The target is the ribosomal silencing factor RsfS from Acanthopleuribacteraceae.

Target sequence: MHTEELLQFVISIAEEFKAVDLKTLHITEKCSFTDYFVIMTGTSTTHIQSIAEEITLRCKKAGHRPTDVEGMSKGEWTLIDFGDVVVHIFSAEKREFYNLEEIWKQIEAPDLDRELAVGQQVAER

Starting nanobody sequence: QVQLVESGGGSVQAGGSLRLSCAASGRLFSFAAMAWFRQAPGKERENVAVINWNGGSTYYAESVKGRFTISRDNAKNTVYLQMNSLKPEDTAVYYCAADLPGFDVVRSEGEYEYWGQGTQVTVSS

Predicted complex (target, then binder):
Amino acid sequence: MHTEELLQFVISIAEEFKAVDLKTLHITEKCSFTDYFVIMTGTSTTHIQSIAEEITLRCKKAGHRPTDVEGMSKGEWTLIDFGDVVVHIFSAEKREFYNLEEIWKQIEAPDLDRELAVGQQVAER
Amino acid sequence: QVQLVESGGGSVQAGGSLRLSCAASGRLFSFAAMAWFRQAPGKERENVAVINWNGGSTYYAESVKGRFTISRDNAKNTVYLQMNSLKPEDTAVYYCAADLPGFDVVRSEGEYEYWGQGTQVTVSS
């Protein structure tokens, strides 16, 4: 499954399980780490965990096992690393994803090469 | 999953300097808040410094403020603690810890899931 197919599959699962405020950032030219962030909000610890479990399970059955899953037990900010796609599932209270989205938007401005070259040693935005 | 290995400890005269390093493994290091803790003989482990996921926010214990500097190099998956003007009361085992995922500077050791083995720092008068 190509990166764009994986991306759409993740999005469809998140929508089915009623993830809130789903955003996709295409960061291929800004970061060698991954191609996409998929960012969303769950309404409770249980909701976040359910979204993460379903994304993980269905992607695994489709031949895309994540290389890492972090933050599942707290259910406040869960990361699912598929390599080319990294999924972020936040609680509303831990919604630092505005800062994450804002940092990547600002990277489109003057600091893109600096962030990629130095591994983000400089800036929270 | 993150594994942490500290280095750079040793013995130094009061007024001297040391630089501790914490090498991290894992693709998701860039989303971790990182901290240094220390434990002197017969004392509880205490937070020394914290740096958020992208280096934009830091926190220092009052006892080290102005003397210690935490920094990170996400390209090298490494966190540093530069310790200047060292005093005998800085003698302790120093531990690197990670809260993954972690946006914010958090001081409570219960928030940190991943820990290094510790490195000894001894400051003689």
């Amino acid at each position: 499954m190509h990166t764009e197919e994986l991306l759409q599959f993740v999005i469809s699962i998140a929508e089915e399980f009623k993830a809130v405020d789903l955003k996709t950032l295409h960061i291929t030219e800004k970061c060698s780490f991954t191609d996409y962030f998929v960012i969303m909000t769950g309404t409770s610890t249980t909701h976040i965990q359910s979204i993460a479990e379903e994304i993980t399970l269905r992607c695994k059955k489709a031949g895309h096992r994540p290389t890492d899953v972090e933050g599942m037990s707290k259910g406040e900010w869960t990361l699912i690393d598929f390599g080319d796609v990294v999924v972020h599932i936040f609680s509303a209270e831990k919604r630092e994803f505005y800062n994450l989205e804002e940092i990547w938007k600002q990277i489109e401005a003057p600091d893109l090469d600096r962030e990629l070259a130095v591994g983000q040693q400089v800036a929270e935005r | 999953q993150v594994q942490l290995v500290e280095s750079g400890g040793g013995s130094v005269q009061a007024g001297g300097s040391l630089r501790l390093s914490c090498a991290a493994s894992g693709r998701l290091f860039s989303f971790a808040a990182m901290a240094w803790f220390r434990q002197a003989p017969g004392k509880e482990r205490e937070n020394v410094a914290v740096i958020n996921w992208n280096g934009g926010s830091t926190y220092y214990a009052e006892s080290v403020k102005g003397r210690f500097t935490i920094s990170r190099d996400n390209a090298k998956n490494t966190v540093y603690l530069q310790m200047n003007s060292l005093k005998p009361e800085d003698t302790a085992v120093y531990y690197c810890a990670a809260d993954l995922p972690g946006f914010d500077v958090v001081r409570s050791e219960g928030e940190y899931e991943y820990w290094g083995q510790g490195t000894q720092v001894t400051v003689s008068s």

All structures are computer models, and effects on binding are predicted from them rather than measured.

The first step is S30M+W53M. Binder S30 in CDR1 has no steady contact, while W53 in CDR2 rests on target L100 and I103. Predicted binding is improved, and the variant becomes the working design. M30 reaches target F33 and M53 meets target W77. Flexible, nonpolar methionines plausibly suit these aromatic rings, though neither substitution is tested alone.

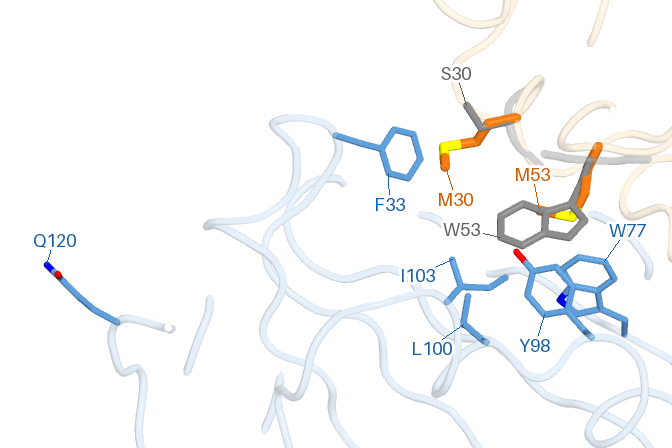
W53M and S30M with target F33, W77, L100 and I103; old side chains are gray, new ones orange and target residues blue. Only one of the repeated predictions is pictured each time, with dashes for its possible hydrogen bonds; the description keeps to bonds found in a majority of the models.

The next step, R27I+G102S, replaces an arginine that forms a salt bridge with target D81 and hydrogen-bonds to the backbone of target F33 and G83, and a glycine that grazes target W77. Predicted affinity decreases sharply, and the variant is dropped. The binder shifts, with I27 only brushing target D68 and S102 adding no contact. Isoleucine cannot make the arginine's polar bonds, a likely cause.

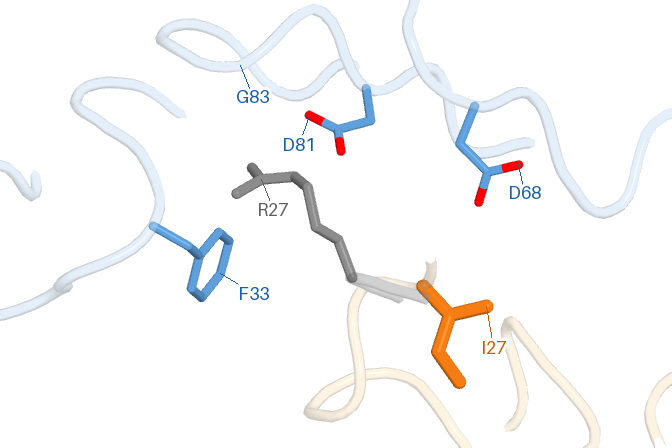
R27I with target F33, D68, D81 and G83.

P101R+D104E+E113S alters CDR3, where P101 lies against target E70, G71, W77 and L79, D104 touches target F97, and E113 sits near the like-charged target E70. Predicted binding is greatly reduced, so the working design stands. The variant cannot be placed reliably; a long, charged arginine may fit poorly in the compact proline's site.

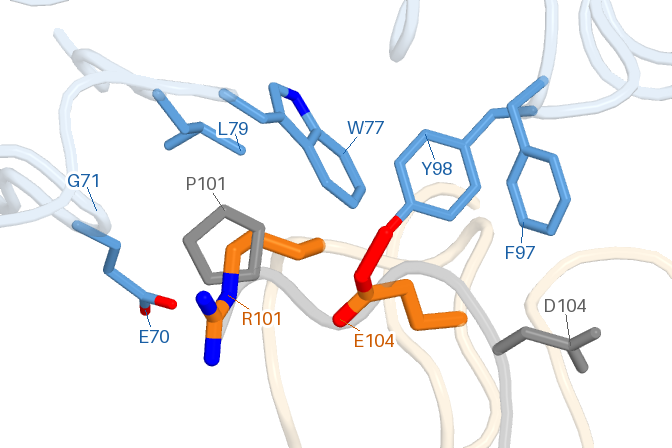
P101R and D104E with target E70, G71, W77, L79 and F97.

In R27Y+D99G, the original residues form salt bridges with target D81 and K74, respectively. The pair is predicted to weaken binding severely and is discarded. No dependable binding geometry emerges, possibly because neither neutral replacement can restore those charge pairs.

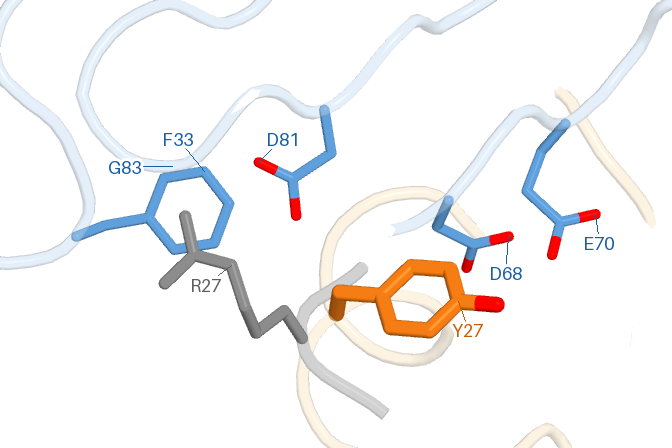
R27Y, overlaid on the earlier pose, with target F33, D81 and G83.

F31I+G102T+F103S changes two aromatics and the glycine beside target W77. F31 sits among target F33, F37, W77, L79 and H88, and F103 contacts target W77, K94 and F97. The variant comes out far behind in the prediction and is not kept. Its placement is uncertain, but the smaller side chains probably cover this largely hydrophobic surface less well.

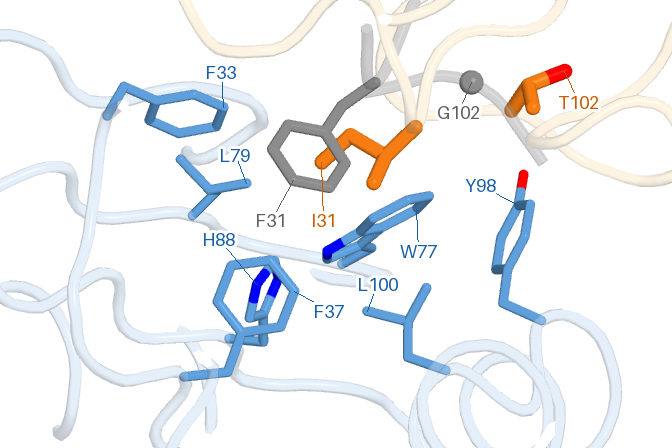
F31I and G102T with target F33, F37, W77, L79 and H88.

R27H+L100Y+Y114K replaces the partner of target D81 and two residues touching target E70, one of them, Y114, through a hydrogen bond. Predicted binding is reduced, and the working design stays. In a shifted pose, H27 hydrogen-bonds to target D81, Y100 adds target L79 and K74, and K114 pairs with target E70. These gains may not offset the loss of R27's salt bridge and of P101's contacts with target E70, G71 and L79.

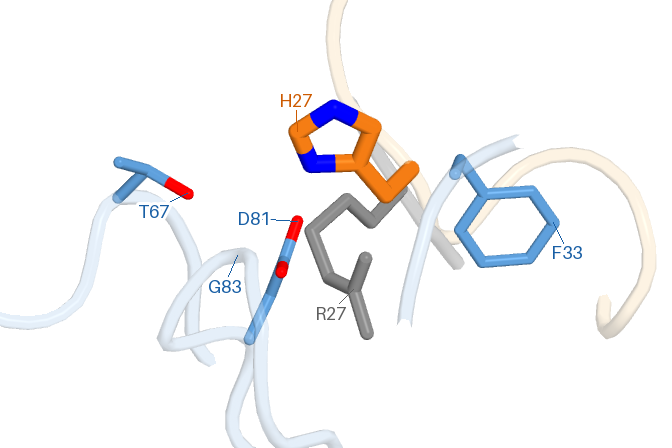
R27H with target F33, D81 and G83, the old binder overlaid on the new pose.

In N54G+L100I+Y114R, N54 has no steady partner, while L100 and Y114 both contact target E70. Predicted affinity increases, and all three substitutions are carried forward. The binder shifts: R114 forms a salt bridge with target E70, I100 still touches it, and binder V2 gains a backbone hydrogen bond to it. G54 grazes target Q106. Better pairing with the acidic E70 is a plausible reason, though the individual effects are not separated.

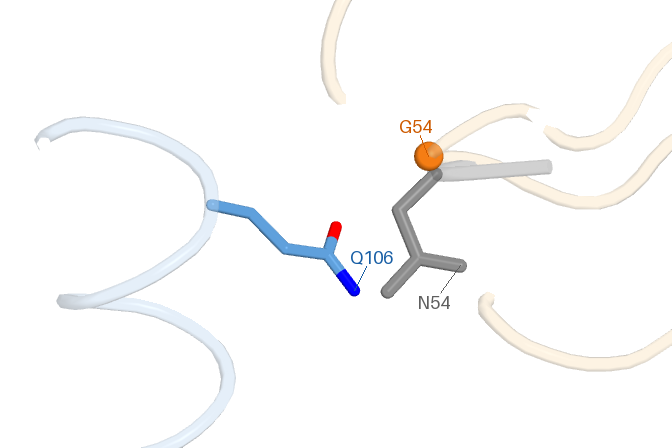
N54G with target Q106.

N52T+G56S+D104L changes two CDR2 residues without steady contacts and an aspartate that skims target F97 and Y98. The variant is expected to be a weaker binder and is set aside. T52 and S56 reach target Q120, and L104 lies against target F97, Y98 and Q121. The accompanying shift in pose may cost more than these additions provide, but the contacts give no clear explanation.

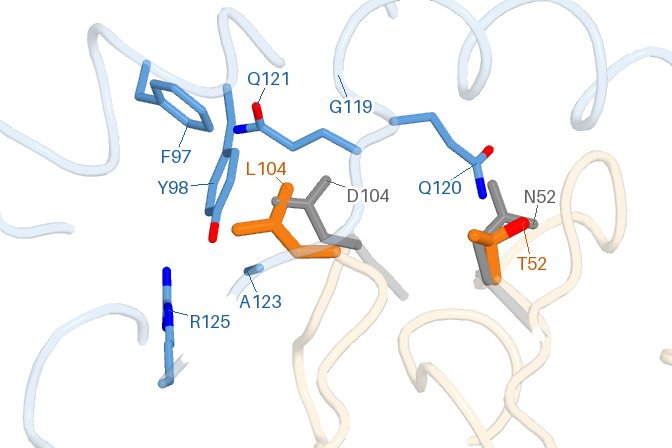
D104L and N52T with target F97, Y98, Q120 and Q121, the old binder overlaid on the new pose.

R27L+D104P+R114Y replaces that same aspartate and the arginines paired with target D81 and E70. Predicted affinity decreases steeply, leaving the working design in place. The variant has no reliable pose. Losing both salt bridges is a likely cause, and proline may also constrain CDR3.

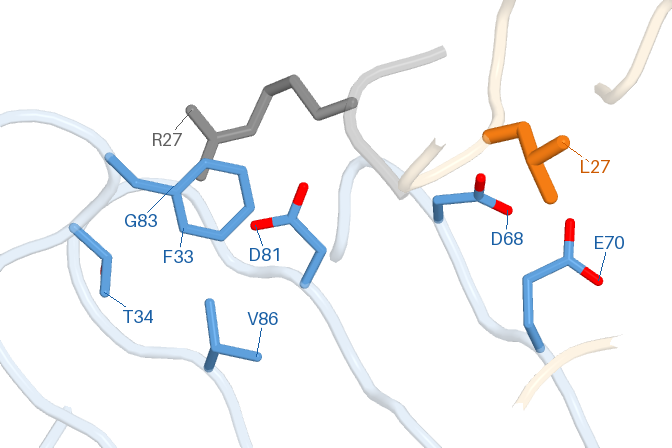
R27L, overlaid on the earlier pose, with target F33, D81 and G83.

In L28Y+R114K, the leucine lies among target D68, E70, L79 and D81, and the arginine pairs with target E70. Predicted binding is much reduced, and neither substitution is kept. The binder's position is unresolved. Since lysine preserves the charge, crowding by tyrosine is one possibility, although arginine's shape may matter too.

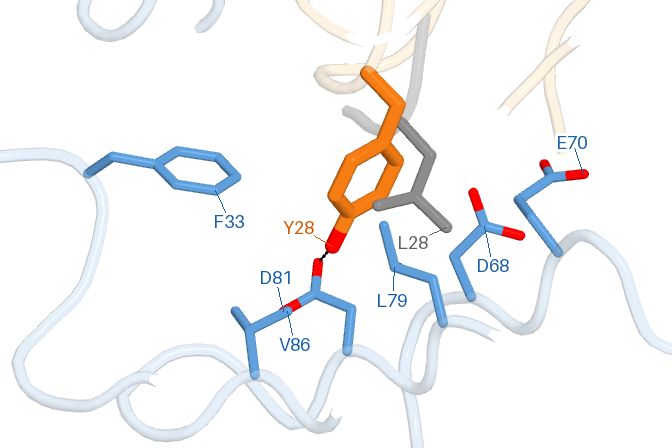
L28Y with target D68, E70, L79 and D81.

L28F+F31Y+I100L changes that leucine again, along with F31 in the hydrophobic patch and I100 beside target E70. The variant falls far behind in the prediction and is dropped. F28 adds target F33 and V86, and binder L100 still touches target E70, but Y31 loses target F33, F37 and I107. The extra ring at 28 or the hydroxyl at 31 may keep residue 31 from seating fully.

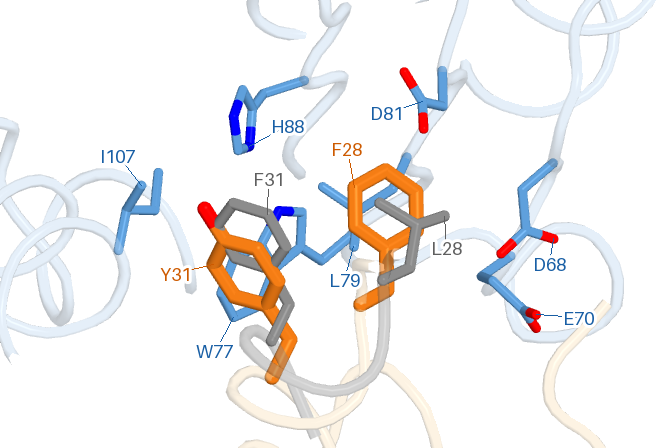
F31Y and L28F with target D68, E70, W77, L79, H88 and I107.

F31L+I100F+P101G revisits F31 and I100 and replaces the proline resting on target E70, W77 and L79. It is predicted to weaken binding greatly and is not adopted. The pose moves, and although F100 adds target L79, L31 retains only target F33 and L79, and G101 makes only glancing contacts. The smaller residues probably leave the patch underfilled, and glycine may loosen the loop.

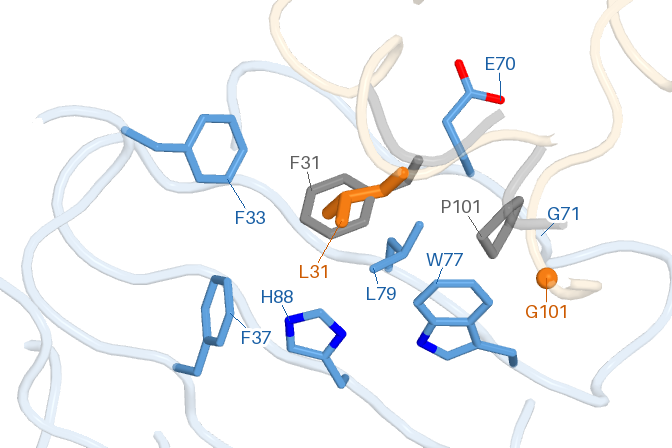
F31L and P101G with target F33, F37, E70, W77, L79 and H88.

G54L+P101A+E111V changes the same proline, the glycine near target Q106, and the glutamate bound to target K74 by a salt bridge and a backbone hydrogen bond. Predicted affinity decreases, so the working design is retained. In a shifted pose, L54 meets target I103, A101 keeps target W77 and L79 but loses E70, and V111 has no steady partner. The lost charge pair and thinner packing may both contribute.

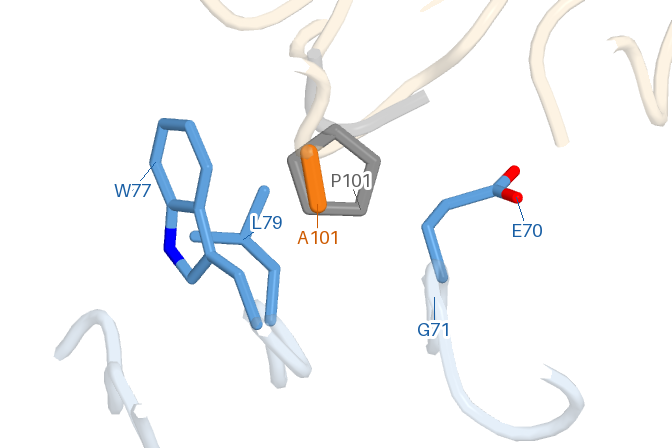
P101A with target E70, G71, W77 and L79.

R27N+F31E+G54A replaces the arginine at target D81, the phenylalanine in the hydrophobic patch and the glycine near target Q106. The variant is expected to be a far weaker binder and is discarded. It cannot be positioned with confidence. The likely reasons are a lost salt bridge and a negative charge in mostly nonpolar surroundings.

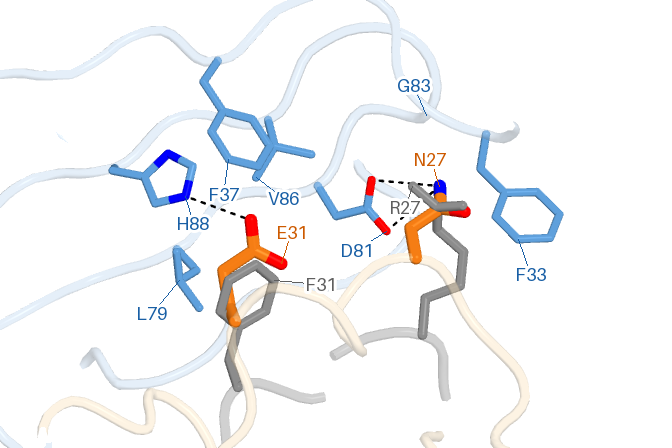
F31E and R27N with target F33, F37, L79, D81 and H88.

In M53V+I100L, the original residues touch target W77 and E70, respectively. Predicted binding is strongly reduced, and the pair is not kept. V53 contacts target Y98 instead, while binder L100 stays at target E70. The pose shifts, and binder Q1 and V2 lose their backbone hydrogen bonds to target D68 and E70. Both substitutions preserve hydrophobicity, which suggests that length or branching matters.

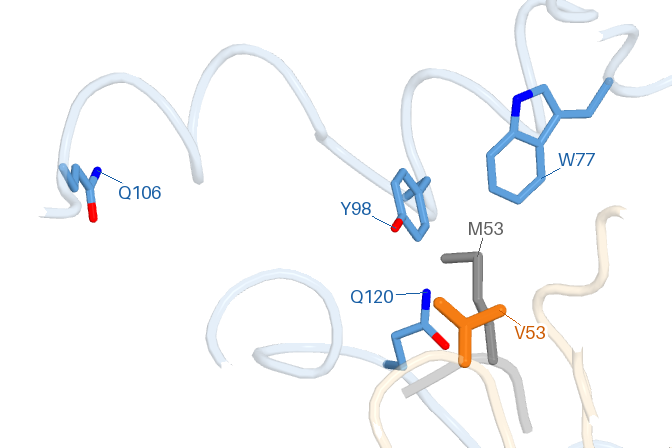
M53V with target W77, Y98, Q106 and Q120.

M30R+A33V+N52T replaces the methionine on target F33 and two binder residues without steady contacts. The variant comes out ahead in the prediction and becomes the working design. R30 touches target F33 and I107, while V33 and T52 make no steady contact. Target Q106 now meets binder M53 and forms a backbone hydrogen bond with G54; binder L28 gains target V69, and F31 loses target W77. Arginine's reach and a better-seated CDR2 may explain the gain, but no single substitution can be credited.

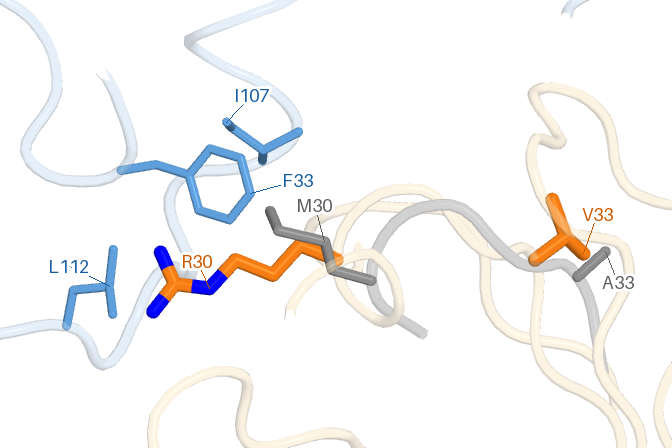
M30R and A33V with target F33, I107 and L112.

M53W+I100L+E111D changes the methionine against target W77, Q106 and I107, the isoleucine at target E70 and the glutamate paired with target K74. Predicted affinity decreases sharply, and the variant is dropped. W53 touches target W77 and I103, binder L100 keeps its contact, and the shorter D111 retains the backbone hydrogen bond but loses the salt bridge. The pose shifts, separating R30 and F31 from target I107, perhaps because of tryptophan's bulk.

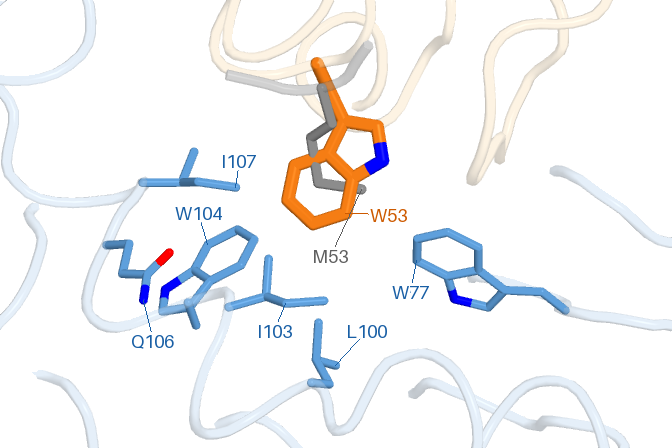
M53W with target W77, I103, Q106 and I107.

The best design carries S30R+A33V+N52T+W53M+N54G+L100I+Y114R. It has a confidently modelled interface and is expected to be a much stronger binder than the starting nanobody.

Final sequence: QVQLVESGGGSVQAGGSLRLSCAASGRLFRFAVMAWFRQAPGKERENVAVITMGGGSTYYAESVKGRFTISRDNAKNTVYLQMNSLKPEDTAVYYCAADIPGFDVVRSEGEYERWGQGTQVTVSS

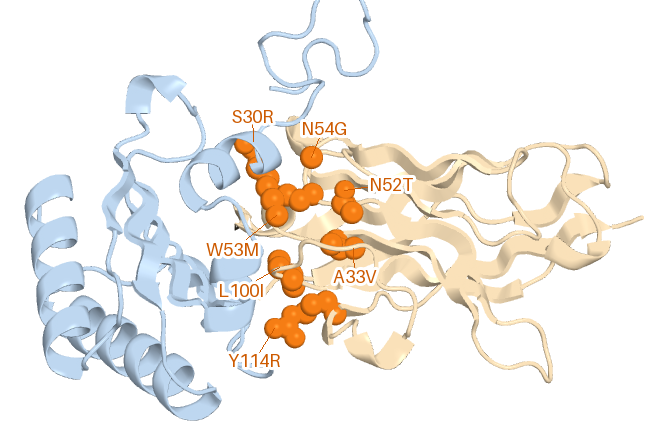
The final complex, with the target pale blue, the binder pale orange and side chains that differ from the start as orange spheres.

The predictions favor a binder with a closely fitted hydrophobic center and complementary charges around it. Binder L28, F31 and P101 converge on target L79, with F31 also covering target F33, F37 and H88, and F103 lying on target W77 and Y98. Arginines at binder positions 27 and 114 pair with target D81 and E70, while acidic D99 and E111 pair with target K74. Long, flexible side chains at 30 and 53, with glycine at 54, extend the interface to target Q106 and I107.

The predictions disfavor variants that remove these salt bridges, shrink or add polarity to F31, replace P101, or put an aromatic ring at 28. Isoleucine appears preferable at binder position 100, since every variant restoring leucine falls far behind, although its direct contact does not explain why. Because substitutions always come in groups, these preferences for individual positions remain inferences.